# Fitting a nanobody to a charged face of an archaeal DUF115 protein

This site on an archaeal DUF115 domain-containing protein posed a problem of mixed chemistry. Acidic side chains, lysines and a small hydrophobic patch shared one surface, so a binder had to cover the nonpolar part while finding partners for charges of both signs.

Target sequence: MIFNKTKFGKIWIDQNKYKHDIYLYPDGTIEKRDKSHSPRIGGHRSLSEWEINKILEQNPEIVIIGMGQSGVLPFTEKVEEILDKLDNRDDIEVIKGNTPDILDKTNNALTSGKKVAGIFHTTC

Starting nanobody: EVQLVESGGGLVQPGGSLTLSCAASGFTFSSRRMAWYRQAPGKKRELVAFIRRRGRTLYMDSVKGRFTISRDNAKNSVYLQMNSLRAEDTAVYYCAAARQLFDVDSWGQGTLVTVSS

Backbone model:
Amino acid sequence: MIFNKTKFGKIWIDQNKYKHDIYLYPDGTIEKRDKSHSPRIGGHRSLSEWEINKILEQNPEIVIIGMGQSGVLPFTEKVEEILDKLDNRDDIEVIKGNTPDILDKTNNALTSGKKVAGIFHTTC
Amino acid sequence: EVQLVESGGGLVQPGGSLTLSCAASGFTFSSRRMAWYRQAPGKKRELVAFIRRRGRTLYMDSVKGRFTISRDNAKNSVYLQMNSLRAEDTAVYYCAAARQLFDVDSWGQGTLVTVSS
Repeated sequence: MIFNKTKFGKIWIDQNKYKHDIYLYPDGTIEKRDKSHSPRIGGHRSLSEWEINKILEQNPEIVIIGMGQSGVLPFTEKVEEILDKLDNRDDIEVIKGNTPDILDKTNNALTSGKKVAGIFHTTC
Repeated sequence: EVQLVESGGGLVQPGGSLTLSCAASGFTFSSRRMAWYRQAPGKKRELVAFIRRRGRTLYMDSVKGRFTISRDNAKNSVYLQMNSLRAEDTAVYYCAAARQLFDVDSWGQGTLVTVSS
């Protein structure tokens, strides 16, 4: 699996073009992001606690958070607290950054032999 | 000015051991993740071992069980103990300071390790 490129509202993975935000699961499954649990912060749909819990269900060792083309993906206070707790754990690595900048790191993680999950915001 | 200075490289026989050291300066060492990378001739630079601020370690499968990364925050130093060395471990080894896993912001000059009979 190779994350090739991203443009506003789009991400290319292997031979597939996705015109929306996606989840990546440790089994290699790609799923369309569900924003229905995400409150708006400053006019943007936030990363929700429901979404974090969803991507953690398969016990990943590496979690990738693509923050959008310009890094505008907001976090709720609950999600900030969850991410701070994950940073203190010994069994998980969290890698976050602007989605164009995160692709190479995602590809490195996918070849590491570790279980990888992620969320990739593709717009702002 | 951030500086990372590696030492301890050299020629060693297969099955031998070697300890690499990295002296760090110009930043708050205890607040940074540290790593060793290596680059064999004609290959991309690759992660070998990674150590978090609180000492949690991660190893690539090719070195797991043979190499040990450690840090001494009082001495601003990171170490790589390499045991059971193989010819395939021949490379230039780089000390690195990182923001995140796979996200290096500072490199040392490198130290050559040659494993040869």

All structures and binding outcomes here were computed, and none was checked by experiment. Numbering runs sequentially along each chain and follows no antibody scheme. Target residues are labelled as such, and all others belong to the nanobody.

In the starting model, arginines from CDR1 and CDR2 faced target D87, D90 and E93, while CDR3 lay across target I62, I95 and a nearby helix. Each mutant was compared with its parent, the best design up to that point.

## 1. R33K and D103S

R33 in CDR1 formed a salt bridge with target D87, and D103 in CDR3 rested against target K105. With both mutations included, the nanobody was predicted to underperform the parent. It could not be placed reliably. Since lysine preserves the charge at 33, removing an acid beside a target lysine seemed the likelier cost.

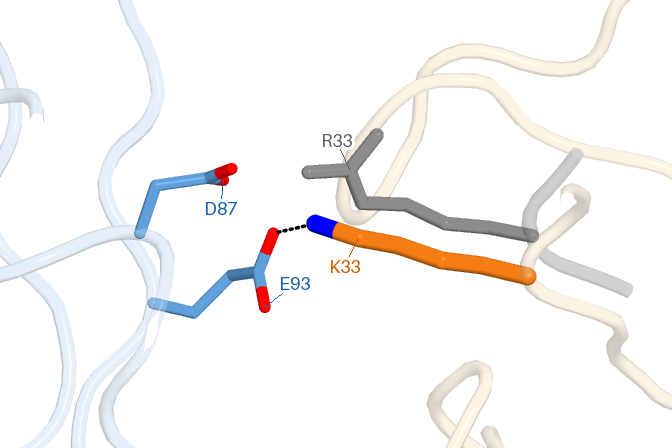
R33K is shown with target D87 and E93, with the old side chain gray, the new one orange and target residues blue. The close-ups each come from a single predicted structure, whose polar contacts are dashed; the discussion ignores those that don't recur across predictions.

## 2. F50R and F102M

F50 in CDR2 lay against target E93, while F102 in CDR3 covered target N108 and A109. Predicted affinity fell sharply. No dependable binding mode emerged, but giving up two aromatic rings may have removed packing that more flexible side chains could not replace.

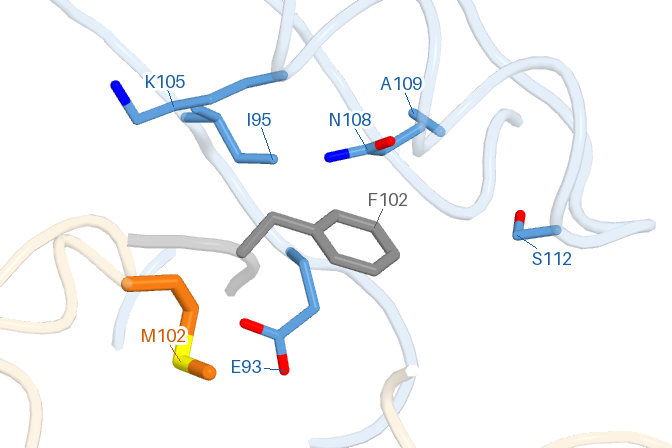
F102M is overlaid on the parent's pose, with target E93, I95, K105, N108, A109 and S112.

## 3. R54I and R56S

In CDR2, R54 hydrogen-bonded to target N88 and the backbone of target D87, and R56 to the backbone of target D90. The pair amounted to a downgrade in modelled binding. The new contacts were uncertain. Isoleucine's inability to make side-chain hydrogen bonds may have mattered, as may losing two positive charges beside an acidic loop.

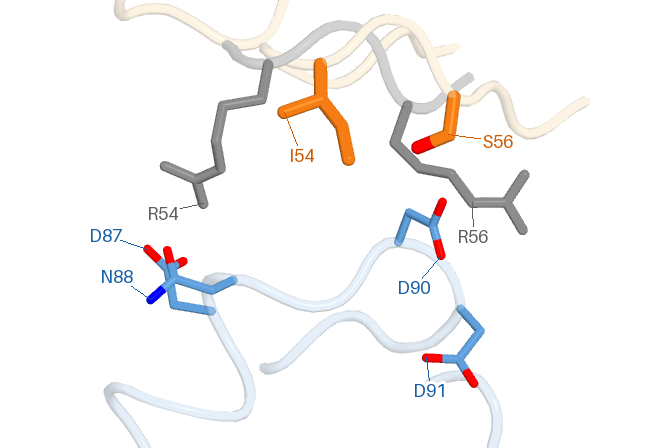
R54I and R56S appear with target D87, N88, D90 and D91.

## 4. R33K and R56A

These mutations replaced the arginines that paired with target D87 and bonded to the backbone of target D90. The mutant was expected to track the parent closely, and it was not kept.

K33 bridged to both target D87 and E93, and A56 still touched target D90. Elsewhere, R52 lost its bond to the backbone of target I92, R54 its bond to target N88, and D103 its contact with target K105. Gains and losses may have cancelled, and neither replaced arginine looked indispensable.

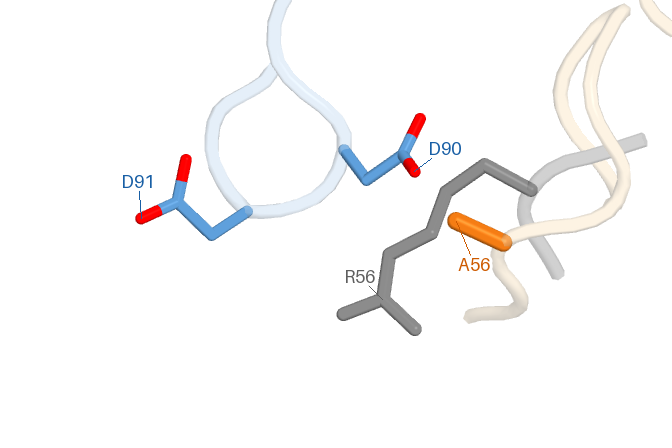
R56A is shown beside target D90 and D91.

## 5. R52D and Q100A

R52 in CDR2 made salt bridges with target D87 and E93 and hydrogen bonds to the target backbone at D87, R89 and I92. Q100 in CDR3 touched target I95 and bonded to the backbone of target K96. Computed affinity dropped steeply. The complex was poorly defined, but an aspartate among target acids would plausibly be repelled, and alanine offers little to replace glutamine's contacts.

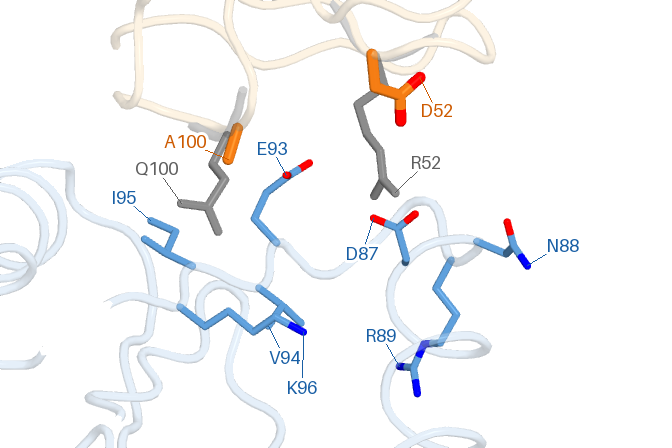
R52D and Q100A are overlaid on the parent's pose, with target D87, N88, R89, E93, V94, I95 and K96.

## 6. L58W and F102R

L58 in CDR2 leaned on target K114, and F102 on target N108 and A109. This was a major downgrade in predicted binding. With no trustworthy geometry, the cause was open: arginine may have been unwelcome near target K105, or tryptophan too bulky at 58.

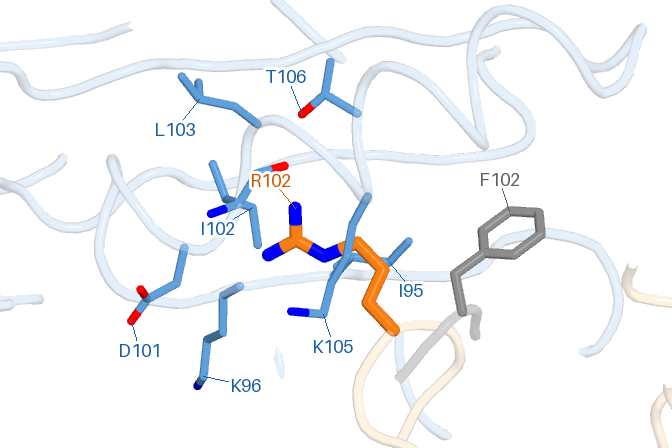
F102R is overlaid on the parent's pose, with the target's I95, K96, D101, I102, L103, K105 and T106.

## 7. R52G and R56S

R52 held its network around target D87 and E93, while R56 reached target D90. Carrying glycine and serine instead, the nanobody was predicted to bind less well than the parent. Its placement was unresolved. Glycine has no side chain to sustain that network and might also have loosened CDR2.

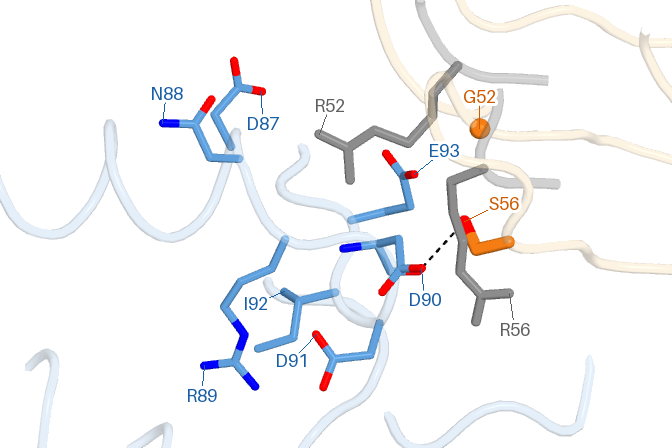
R52G and R56S appear with target D87, N88, R89, D90, D91, I92 and E93.

## 8. R52G and L101M

R52, partner to target D87 and E93, was changed along with L101, which sat in CDR3 against target I62, E93 and I95. Modelled affinity fell. No clear arrangement emerged. The missing arginine was again a reasonable suspect, although methionine's contribution could not be separated.

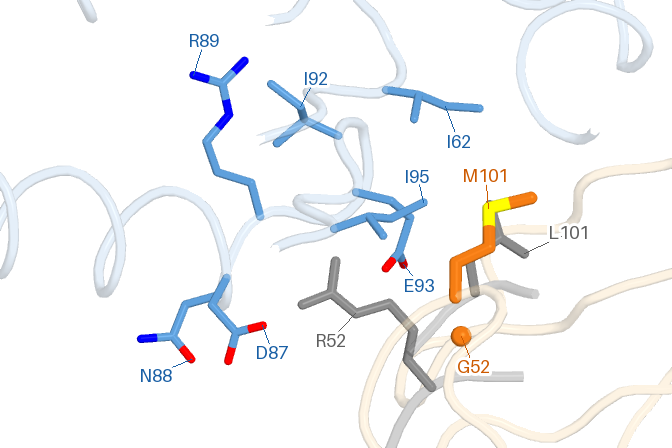
R52G and L101M are shown with target I62, D87, N88, R89, I92, E93 and I95.

## 9. R33H and F102I

R33 supplied a charge to target D87, and F102 a flat face to target N108 and A109. The combination was a large step down in predicted binding. The model gave no reliable contacts, but a mostly neutral histidine would pair poorly with an acid, and branched isoleucine might not fit the helix as a ring did.

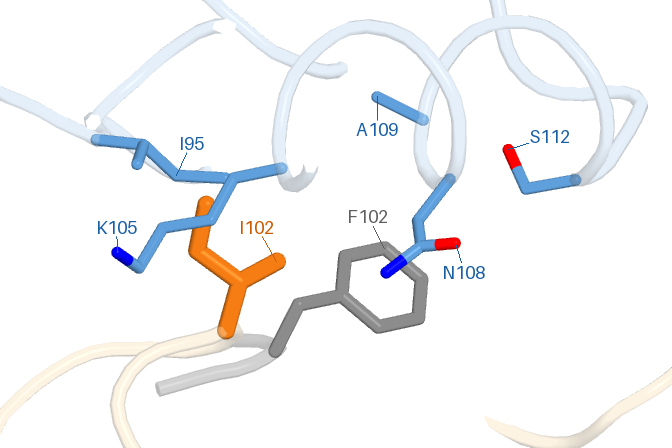
F102I is overlaid on the parent's pose, with target I95, K105, N108, A109 and S112.

## 10. R56S and Q100R

Both original residues bonded to the target backbone, R56 at target D90 and Q100 at target K96. With these mutations present, the nanobody was expected to underperform the parent, which was still the starting design. The binding mode was uncertain. Arginine at 100 may have disturbed the bond to the strand while bringing positive charge near target K96.

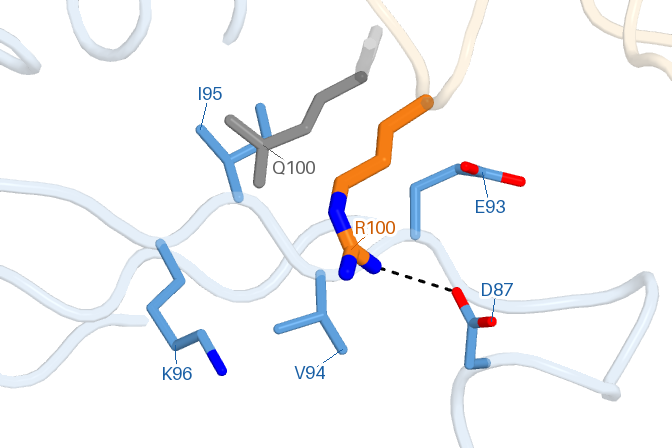
Q100R appears with target D87, E93, V94, I95 and K96.

## 11. R56S and T57P

R56 touched target D90 and bonded to its backbone, whereas its CDR2 neighbour T57 had no persistent target contact. Predicted affinity rose greatly, and this mutant became the parent.

S56 kept both interactions with target D90. R52 exchanged its bonds to the target backbone at D87, R89 and I92 for packing against target D90 and a bond to that residue's backbone. R53 gained a bond to the backbone of target D87. Proline restricts backbone rotation, so it may have settled CDR2 into a favorable shape. R56S had accompanied earlier losses, which hinted at a role for proline, but T57P was never tested alone.

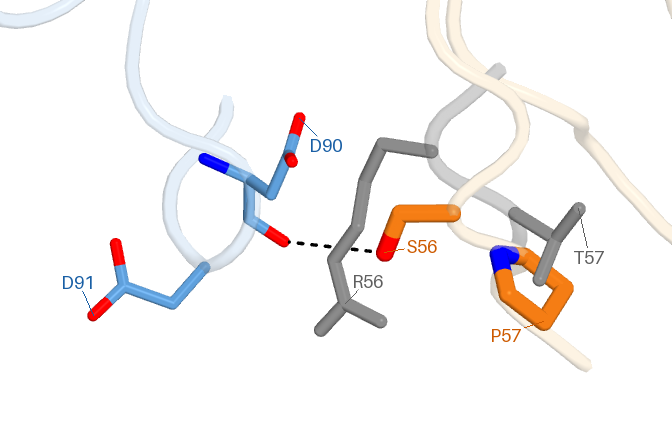
R56S and T57P are shown with target D90 and D91.

## 12. S56K and F102W

In the new parent, S56 engaged target D90, and F102 lay against target K105, N108 and A109. The pair was a downgrade in computed binding. K56 still touched target D90, now hydrogen-bonding through its own backbone. W102 kept target N108 and A109 and reached target I62, I95 and S112, but left target K105. These broader contacts did not readily explain the loss; perhaps the larger side chains strained the fit.

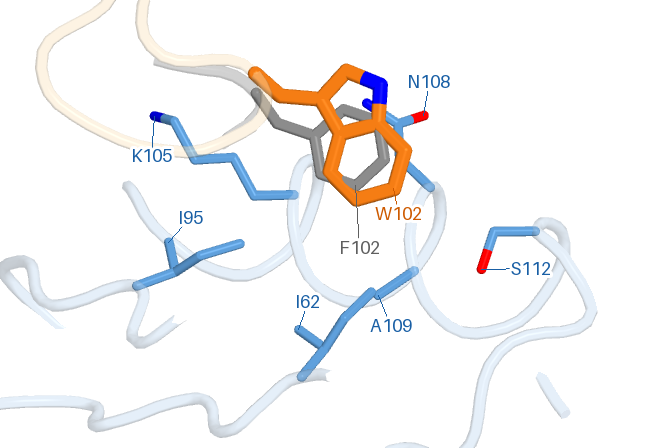
F102W appears with target I62, I95, K105, N108, A109 and S112.

## 13. L101Y and F102Y

L101 covered target I62, E93 and I95, with F102 alongside on the target helix. With tyrosine at both positions, the nanobody was predicted to bind far more weakly than the parent. It found no convincing placement. Added bulk and the cost of burying hydroxyls on a largely nonpolar patch were plausible causes.

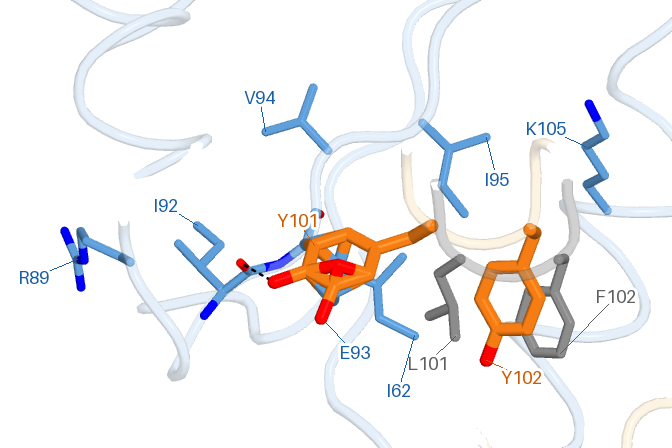
L101Y and F102Y are shown with target I62, R89, I92, E93, V94, I95 and K105.

## 14. L101Y and D103E

L101 sat on target I62, E93 and I95, and D103 by now formed a salt bridge with target K105. Modelled affinity fell steeply, leaving no interpretable contacts. A second large loss involving L101Y suggested that tyrosine fitted poorly, though glutamate's extra length could also have upset the salt bridge.

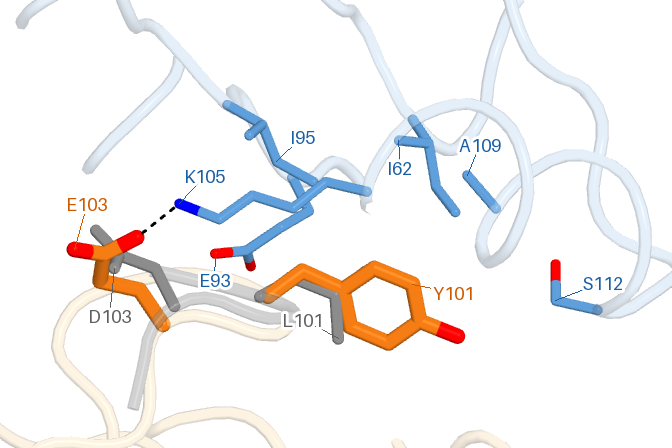
L101Y and D103E appear with target I62, E93, I95, K105, A109 and S112.

## 15. R52K and A98Q

R52 bonded to the backbone of target D90 and paired with target E93, while A98 in CDR3 made no lasting target contact. Together the mutations were a severe downgrade in predicted binding. The geometry was unresolved. Lysine keeps the charge but lacks arginine's flat, branched array of hydrogen-bond donors, which may have been needed here. An effect of A98Q could not be excluded.

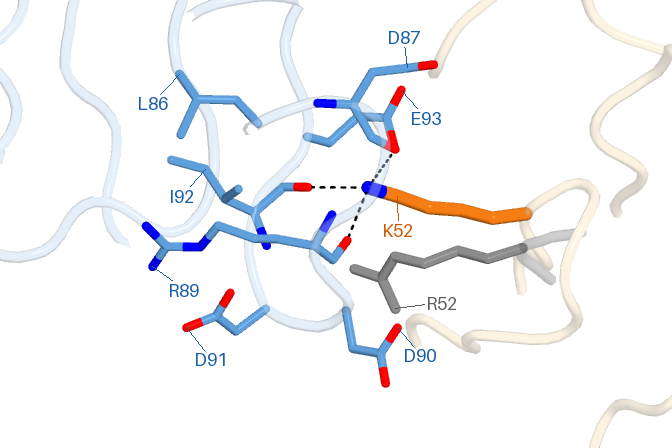
R52K is shown with target L86, D87, R89, D90, D91, I92 and E93.

## 16. R33K and A98E

R33 now bridged target D87 and E93, and A98 had no steady partner on the target. With both mutations included, the nanobody was predicted to outbind the parent, and it was carried forward. K33 kept both salt bridges and E98 made no consistent target contact, so the contacts left the gain unexplained. An indirect effect on loop shape was possible.

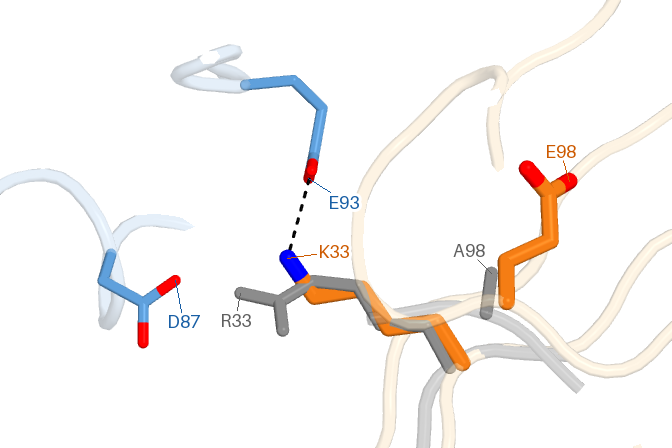
R33K and A98E appear with target D87 and E93.

## What the predictions favor

The best design was mutant 16, which carried R33K, R56S, T57P and A98E. Its predicted binding was far better than the starting nanobody's, with moderate confidence in the modelled interface.

Final nanobody: EVQLVESGGGLVQPGGSLTLSCAASGFTFSSRKMAWYRQAPGKKRELVAFIRRRGSPLYMDSVKGRFTISRDNAKNSVYLQMNSLRAEDTAVYYCAAERQLFDVDSWGQGTLVTVSS

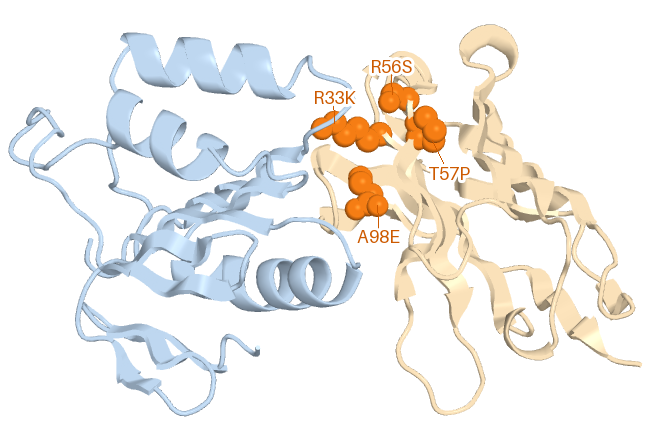
The whole final complex is shown with the target pale blue, the binder pale orange and side chains that differ from the start as orange spheres.

Against the target's acids, the predictions favor positive charge: K33 with target D87 and E93, R53 with target D87, and R52 with target E93 and the backbone of target D90. Lysine or arginine served at 33, whereas every mutant replacing R52 lost ground, even with lysine. Serine at 56 with proline at 57 gave the largest predicted gain, so loop shape probably matters alongside charge.

In CDR3, they favor Q100 bonding to the target strand, leucine at 101 on target I62 and I95, phenylalanine at 102 on the helix, and aspartate at 103 against target K105. Supporting contacts came from F50 on target E93, M60 on target S112, and L58, Y59 and D61 around target K114, where K64 remained a nearby like charge.

Because mutations always came in pairs, warnings about single residues are inferences. With that limit, the predictions argue against replacing R52, removing the charge at 33 or 103, placing arginine at 100 or tyrosine at 101, and exchanging the phenylalanine at 102, even for another aromatic.